Side-chain requirements of a minibinder for proteasome subunit alpha type-4

The chosen site on proteasome subunit alpha type-4 posed a problem of mixed chemistry. Exposed aromatic and aliphatic groups lay among acidic and basic side chains, so a 64-residue minibinder had to cover nonpolar surface while accommodating charge and the polar backbone of a strand. All structures were modeled, and every effect on binding reported here is a prediction, not a measurement.

Target sequence: MSGYDRALSIFSPDGHIFQVEYALEAVKRGTCAVGVKGKNCVVLGCERRSTLKLQDTRITPSKVSKIDSHVVLSFSGLNADSRILIEKARVEAQSHRLTLEDPVTVEYLTRYVAGVQQRYTQSGGVRPFGVSTLIAGFDPRDDEPKLYQTEPSGIYSSWSAQTIGRNSKTVREFLEKNYDRKEPPATVEECVKLTVRSLLEVVQTGAKNIEITVVKPDSDIVALSSEEINQYVTQIEQEKQEQQEQDKKKKSNH

Starting binder: MELLKVELFDEKFLERLIEVAENSDDGYVFFFFDSDDFYYHYRFYKNKDGKYSIKLLERYRKKR

Modelled complex:
Amino acid sequence: MSGYDRALSIFSPDGHIFQVEYALEAVKRGTCAVGVKGKNCVVLGCERRSTLKLQDTRITPSKVSKIDSHVVLSFSGLNADSRILIEKARVEAQSHRLTLEDPVTVEYLTRYVAGVQQRYTQSGGVRPFGVSTLIAGFDPRDDEPKLYQTEPSGIYSSWSAQTIGRNSKTVREFLEKNYDRKEPPATVEECVKLTVRSLLEVVQTGAKNIEITVVKPDSDIVALSSEEINQYVTQIEQEKQEQQEQDKKKKSNH
Amino acid sequence: MELLKVELFDEKFLERLIEVAENSDDGYVFFFFDSDDFYYHYRFYKNKDGKYSIKLLERYRKKR
């Protein structure tokens, strides 16, 4: 047997993760975030709710943060907690460049973030982060898109498409029906469109309540403008209307 | 394999590991265990006979 059978040695968790349930609830109350891998890109979509009467929408912080030139992070949950995780992630990404003389891989950064989250489940005097993240990018000099999720418990995992935050069950059901792992979106446009479609399952008004960030190889990261997002929303709404008209014709022909 | 009988009796945590492993890209879920001197990095996954296993990937010494 290989040495890996010995990896089944006794695992004894600290048992101090009781507050993780409260942290998960904070995530479920946060605005929705979605990540979708295309063949040559990763698209992050975020719900943007400006329901606060006093909030100036021109300065609403983006839910997507650049951690390094090639890696982005979005989150659902407590904004203050996310800022702490984002700062720690940025520091680690720069430290990696200095000591290892190469940018982080997406998995390395995800592992670091998840490790910080796990530590806050077991350290005395602290509580778990009320945040789940989606981390997306391309490893240095590589063209395989990467999408990872972290959770308050400190687990992390790789996804073709994933969603976190409020109403994520509805969005996940949409993605399960409309995302084919064997045929991921072939173009950036198809990937963006699928991402916007998924968010429109739970976001009530058009482009102004949606953020879209497109990640491509070689540190090519672009946030779409409101005008670009609106073009997708209009196209999707028009297609829905045309489908409804087609359905009416089928019923009238019987 | 007898790993599931050791200290993973938090039913909700195990259920979450299973749920993620069944639906993630590669069938893997990663997690940590934190002791006084070390962080342990594990991989949870479904093996060929349909049972679940945990593999120790790395052990990190904590900074002081």
């Amino acid at each position: 047997m290989s040495g890996y059978d010995r990896a089944l040695s006794i695992f004894s968790p600290d048992g101090h993760i009781f507050q993780v349930e409260y942290a998960l609830e904070a995530v479920k109350r946060g605005t929705c975030a979605v990540g979708v891998k295309g063949k040559n890109c990763v698209v992050l979509g975020c719900e943007r709710r400006s329901t606060l009467k006093l909030q100036d929408t021109r300065i609403t912080p983006s839910k997507v943060s650049k951690i390094d030139s090639h890696v982005v992070l979005s989150f659902s949950g407590l904004n203050a907690d996310s800022r702490i995780l984002i700062e720690k992630a940025r520091v680690e990404a720069q430290s990696h460049r200095l000591t290892l003389e190469d940018p982080v891989t997406v998995e390395y950064l995800t592992r670091y973030v998840a490790g910080v989250q796990q530590r806050y489940t077991q350290s005395g005097g602290v509580r778990p982060f009320g945040v789940s993240t989606l981390i997306a990018g391309f490893d240095p000099r590589d063209d395989e898109p990467k999408l990872y999720q972290t959770e308050p418990s400190g687990i992390y995992s790789s996804w073709s498409a994933q969603t976190i935050g409020r109403n994520s069950k509805t969005v996940r059901e949409f993605l399960e029906k409309n995302y084919d792992r064997k045929e991921p979106p072939a173009t950036v446009e198809e990937c963006v469109k699928l991402t916007v479609r998924s968010l429109l399952e739970v976001v009530q008004t058009g482009a102004k309540n949606i953020e879209i960030t497109v990640v491509k190889p070689d540190s090519d990261i672009v946030a779409l403008s409101s005008e670009e997002i609106n073009q997708y929303v209009t196209q999707i709404e028009q297609e829905k209307q045309e489908q409804q008209e087609q359905d009416k014709k089928k019923k009238s022909n019987h | 394999m007898e790993l599931l009988k050791v200290e993973l009796f938090d039913e909700k945590f195990l259920e979450r590991l299973i749920e993620v492993a069944e639906n993630s890209d590669d069938g893997y879920v990663f997690f940590f265990f934190d002791s006084d001197d070390f962080y342990y990095h594990y991989r949870f996954y479904k093996n060929k006979d349909g049972k679940y296993s945990i593999k120790l990937l790395e052990r990190y010494r904590k900074k002081r």

Each candidate was built on, and compared with, the best design so far. Mutations always refer to the binder.

1. L3Y+L56S replaced a loop leucine and a third-strand leucine, neither in steady contact with the target. Predicted affinity was essentially unchanged, and the starting design was retained. Tyr3 and Ser56 also stayed clear of the interface, which probably explains the indifference.

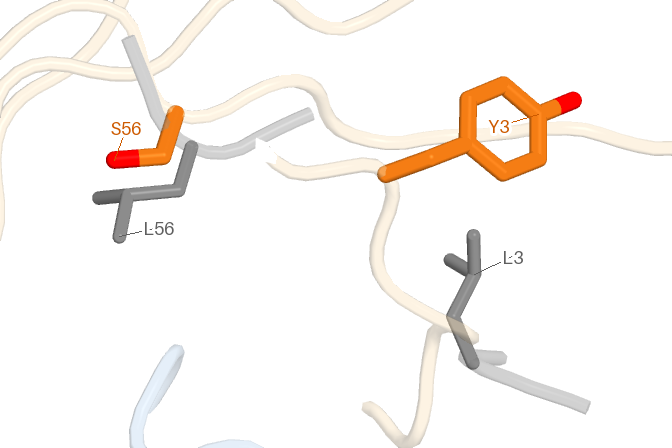
L3Y+L56S, with the old binder laid onto the new pose and no target residue near enough to draw; close-ups show old side chains in gray, new ones in orange and target residues in blue. The close-ups each come from a single predicted structure, whose polar contacts are dashed; the description keeps to bonds found in a majority of the models.

2. V20T+D26E altered helical Val20, which grazed the target's Glu151, Ile155, Ser157 and Trp159, and loop residue Asp26, which grazed Ser158. The candidate was predicted to bind more weakly and was discarded. Thr20 no longer reached Ile155, Glu26 made no steady contact, and in the shifted pose the binder's Asp25 lost its salt bridge to target Lys37. That lost charge pair may have contributed, although neither mutation was isolated.

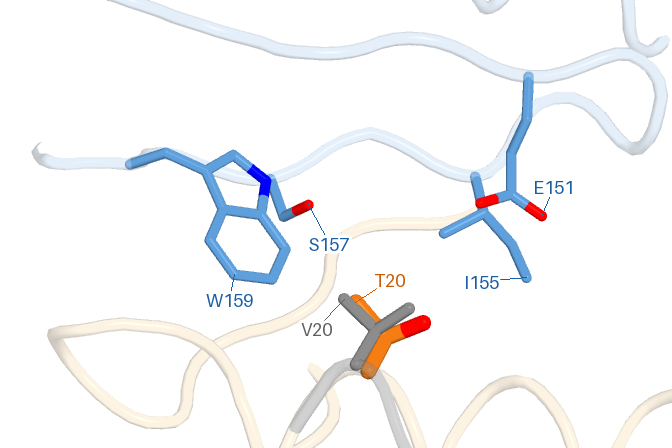
V20T beside target Glu151, Ile155, Ser157 and Trp159.

3. V20I+D34Q changed the same valine and first-strand Asp34, which lay loosely against target Gln118, Arg119 and Gln122. Predicted affinity increased, making this the best design so far. The pose shifted, Ile20 packed against target Trp159, and Gln34 lay against Gln122 with a backbone-mediated hydrogen bond. Both side chains were longer and plausibly closed gaps, so the credit could not be divided.

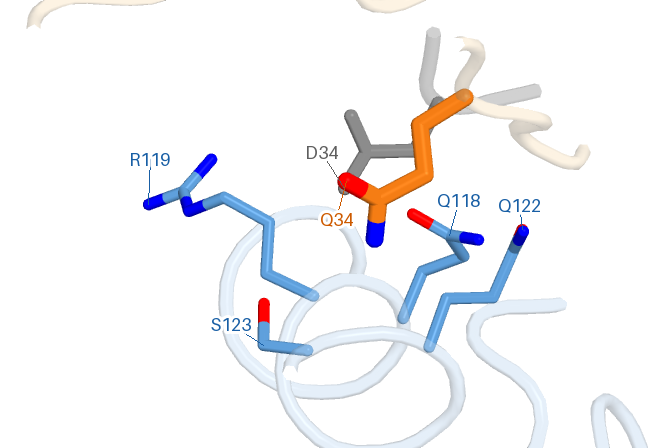
D34Q with target Gln118, Arg119, Gln122 and Ser123.

4. K5Q+H41P replaced loop residue Lys5, which brushed target Leu8, and second-strand His41, which packed on target Arg111 and hydrogen-bonded to Tyr156. The pair was predicted to be damaging and was dropped. Neither new residue held a contact, and the binder repositioned, losing the packing of its Tyr39 on target Arg119. Proline cannot reproduce the imidazole's hydrogen bond and fits strands poorly, making it the likelier cause.

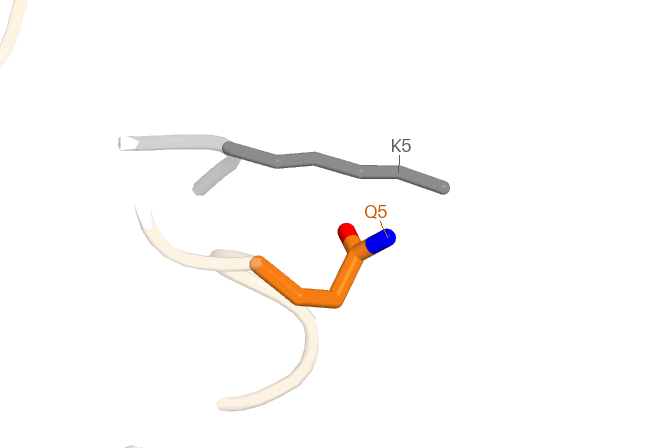
K5Q, with no target residue close enough to be drawn.

5. F33L+Y42F changed two strand aromatics: Phe33, resting on target Ile10 and Gln122, and Tyr42, resting on target Leu8. Both together were predicted to be tolerated, without displacing the best design so far. Leu33 only skimmed target Phe11 and Gln118, and Phe42 lost contact, suggesting that the original packing was dispensable.

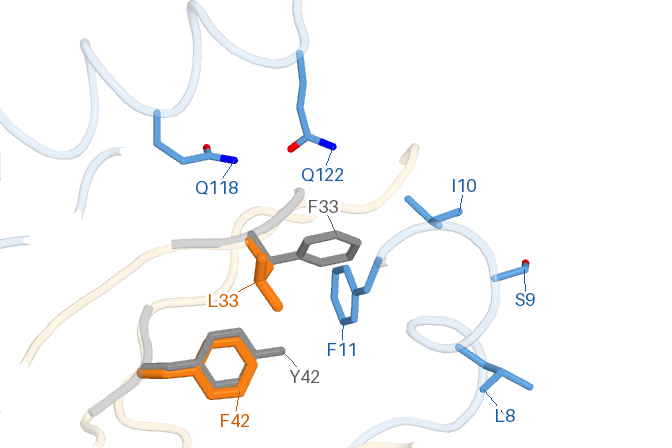
F33L+Y42F near target Leu8, Ile10, Phe11, Gln118 and Gln122.

6. F13V+S24L+D25Q+L56K involved helical Phe13, on target Ile155, and Leu56, which grazed target Asp5. In the loop after the helix, Ser24 touched target Trp159 and hydrogen-bonded to Arg181, while Asp25 formed salt bridges with Lys37 and Arg181 and hydrogen bonds with Ser158 and Ser160. The candidate was predicted to bind far more weakly and was rejected. Val13 moved to target Phe11, Leu24 kept only the Trp159 contact, and Lys56 touched nothing. Neutral Gln25 retained polar contacts but no salt bridges. Removing an acid from this basic patch was a plausible cause, confounded by the other mutations.

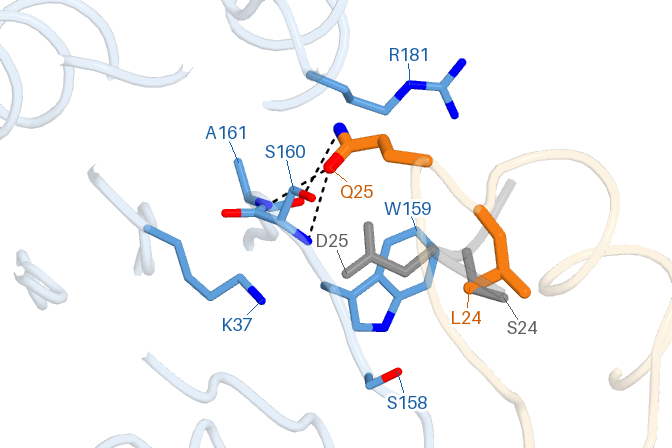
D25Q and S24L with target Lys37, Ser158, Trp159, Ser160 and Arg181.

7. F9K+R16E+I20H+F33L altered non-contacting loop residue Phe9, helical Arg16, salt-bridged to target Glu151, and Ile20 and Phe33, which packed as before. Predicted binding stayed about level, and the mutations were not kept. Glu16 sat near the like-charged Glu151 but hydrogen-bonded to target Ser153 and packed on Ile155. His20 lay against Glu151, Ile155 and Trp159 and hydrogen-bonded to Ser157, while Lys9 and Leu33 made little or no contact. The new interactions may have offset the charge reversal.

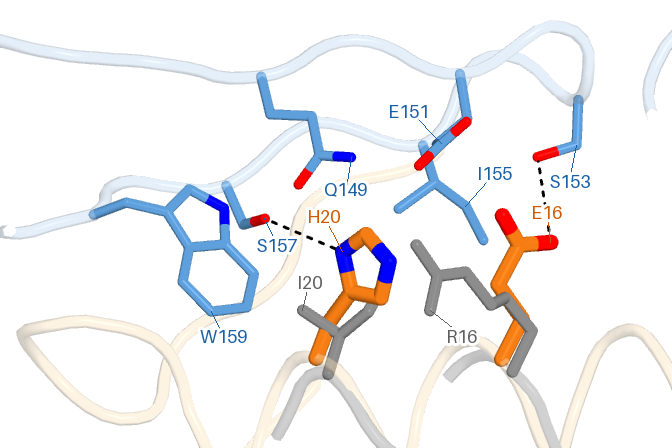
I20H and R16E among target Glu151, Ser153, Ile155, Ser157 and Trp159.

8. E2V+L8H+Y28H+F32Y changed three loop residues: Glu2, near the like-charged target Asp5; Leu8, without steady contact; and Tyr28, grazing target Ser157. First-strand Phe32 packed on target Arg111, Ala114, Gly115, Gln118 and Tyr156. Predicted affinity decreased sharply, and the candidate was abandoned. Val2, His8 and His28 made marginal contact at most, while Tyr32 kept its helix contacts but lost Tyr156. A hydroxyl may fit badly where a ring lies close over alanine and glycine, though F32Y was never examined alone.

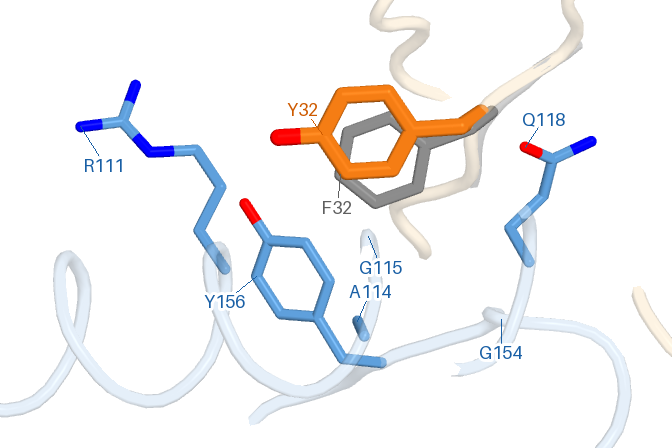
F32Y against target Arg111, Ala114, Gly115, Gln118 and Tyr156.

9. N23R+D25E replaced helical Asn23, which lay on target Trp159, and Asp25, the partner of Lys37, Arg181 and the Ser158–Ser160 stretch. This combination was predicted to be advantageous and became the best design so far. Arg23 stayed on Trp159 and formed a salt bridge with target Glu176, despite nearby Arg172. Glu25 gave up the Arg181 salt bridge but preserved the one to Lys37 and the backbone pairing with Ser158. The gain may have come from adding a charge pair while keeping an acid at position 25.

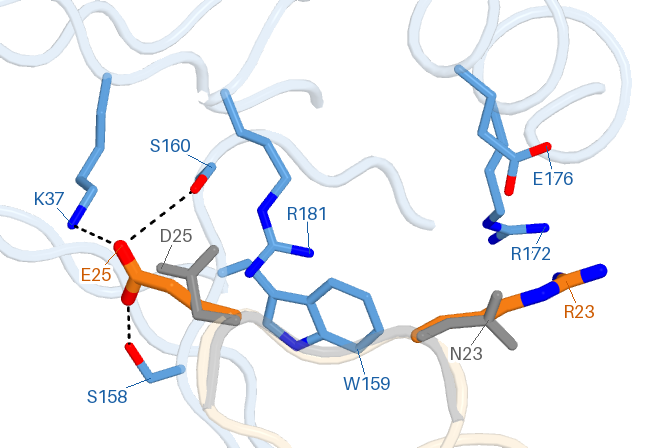
D25E and N23R with target Lys37, Ser158, Trp159, Arg172, Glu176 and Arg181.

10. L4G+F30L changed loop residue Leu4, on target Ala7, and first-strand Phe30, which packed on target Tyr156 and paired with its backbone. A large decrease in predicted affinity followed, so neither was retained. Gly4 lost contact, whereas Leu30 kept both kinds of interaction, although the pose shifted and the binder's His41 no longer packed on Tyr156. Loosened aromatic packing or a more flexible terminus might have contributed, but the contacts did not account for so large a loss.

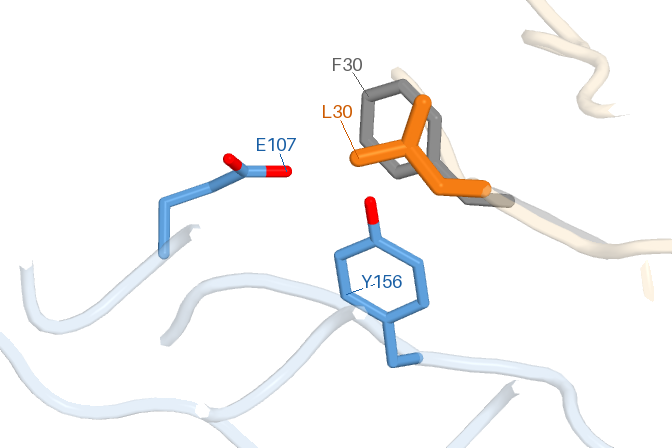
F30L beside target Glu107 and Tyr156.

11. L8A+F9L+F33L+K55A replaced Leu8, then on target Ser9; Phe9, grazing target Ile10; Phe33, on target Ile10, Phe11 and Gln122; and non-contacting Lys55 in the third strand. The candidate was predicted to bind more tightly and became the best design so far. In the shifted pose, Leu33 packed on target Leu8 and Ile10, and the binder's Asp10 met target Phe11. Ala8, Leu9 and Ala55 made little or no contact. Smaller side chains perhaps let the target's N-terminal segment settle differently; F33L had accompanied no gain earlier and could not be credited alone.

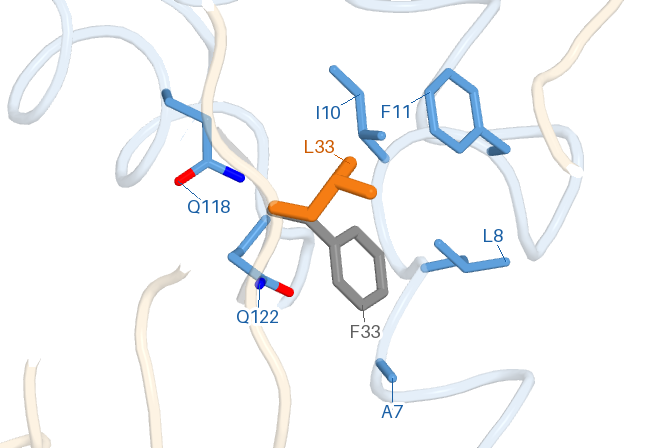
F33L near target Leu8, Ile10, Phe11 and Gln122.

12. A8I+R23Y+F30P+L33I altered Ala8 and Leu33, both beside target Leu8; Arg23, paired with target Glu176; and Phe30, paired with target Tyr156. The set was predicted to be severely damaging and was rejected. No reliable binding arrangement emerged, so new contacts could not be assigned. Proline lacks the amide hydrogen used in strand pairing, making F30P a strong suspect, and tyrosine could not have replaced the arginine's charge.

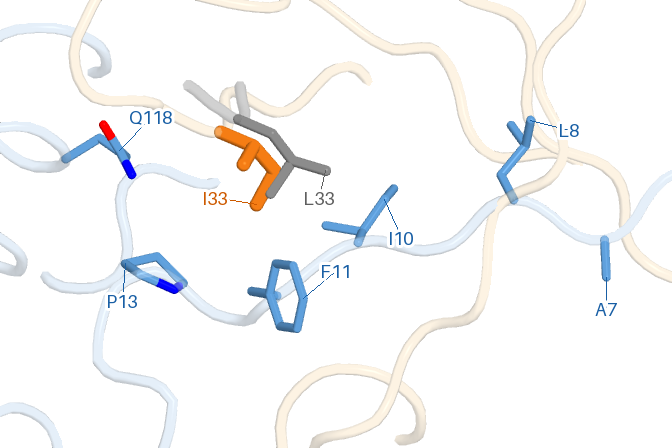
L33I with target Ala7, Leu8, Ile10, Phe11, Pro13 and Gln118.

13. Y28L+H41T replaced Tyr28, still marginal at target Ser157, and His41, which packed on target Arg111 and Tyr156 and hydrogen-bonded to the latter. Predicted affinity decreased, and the pair was set aside. Leu28 remained marginal, while Thr41 only brushed the histidine's partners. Threonine was probably too short, consistent with the decline that accompanied proline here.

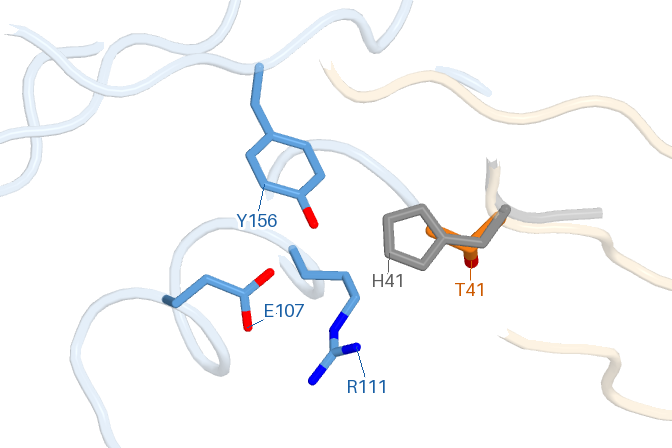
H41T beside target Glu107, Arg111 and Tyr156.

14. S24A+V29A+D36E+K51E changed Ser24, on target Trp159; first-strand Val29, loosely touching target Ile155 and Tyr156; and Asp36 and Lys51, both without steady contact. The mutations were predicted to be tolerated but were not carried forward. Both alanines preserved the old contacts and both glutamates stayed clear, while the binder's Ile20 moved from target Trp159 to Ile155. The replaced side chains apparently contributed little.

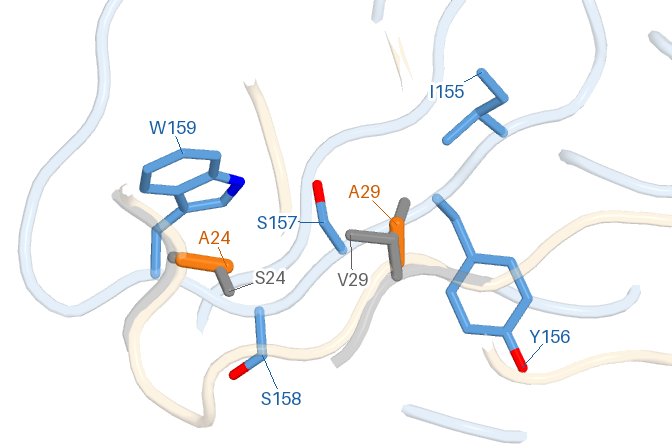
S24A and V29A along target Ile155 to Trp159.

15. K12N+S24L replaced helical Lys12, salt-bridged to target Glu21, and Ser24 on Trp159. The candidate was predicted to bind more weakly and was not adopted. Asn12 made no steady contact. Leu24 stayed on Trp159, but the pose shifted and the binder's Glu25 exchanged target Lys37 for Arg181. Either the lost lysine charge or extra bulk at position 24, where alanine had been accommodated, could have been responsible.

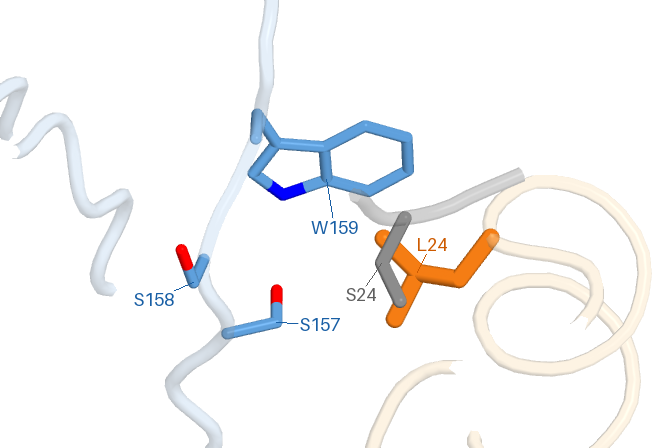
S24L next to target Ser157, Ser158 and Trp159.

Candidate 11 was the best overall, carrying L8A+F9L+V20I+N23R+D25E+F33L+D34Q+K55A. It had a confidently modeled interface and was predicted to bind far more tightly than the starting design.

Final binder: MELLKVEALDEKFLERLIEIAERSEDGYVFFFLQSDDFYYHYRFYKNKDGKYSIALLERYRKKR

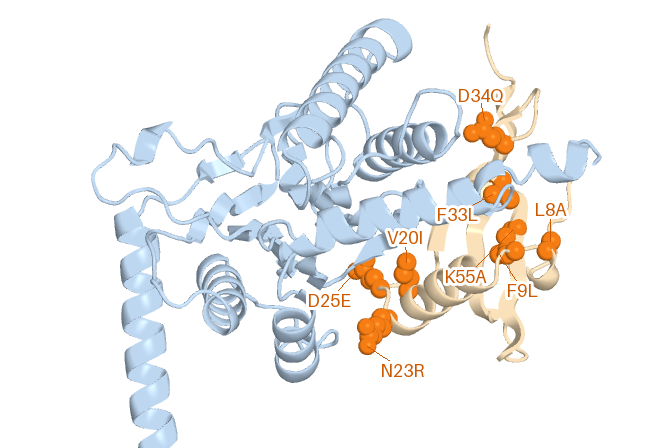
The whole final complex, with the target in pale blue, the binder in pale orange and side chains differing from the start as orange spheres.

Although mutations always came in groups, the predictions favored a consistent arrangement. At its center, the binder's backbone paired with target Tyr156 and Ser158, with phenylalanines at binder positions 30 and 32 and histidine at 41 gathered around Tyr156 and the Arg111 helix. Binder Phe13 and Leu17 covered target Ile155, while isoleucine at 20 suited Trp159, leucine at 33 suited Leu8 and Ile10, and glutamine at 34 suited Gln118 and Gln122.

Around this core, the predictions favored an acid at binder position 25 for target Lys37, arginine at 23 for Glu176 and lysine at 12 for Glu21. The pairing of binder Arg16 with target Glu151 appeared more negotiable. They argued against proline in the contacting strands, a neutral residue at 25, leucine at 24 or 30, tyrosine at 32 and a short side chain at 41.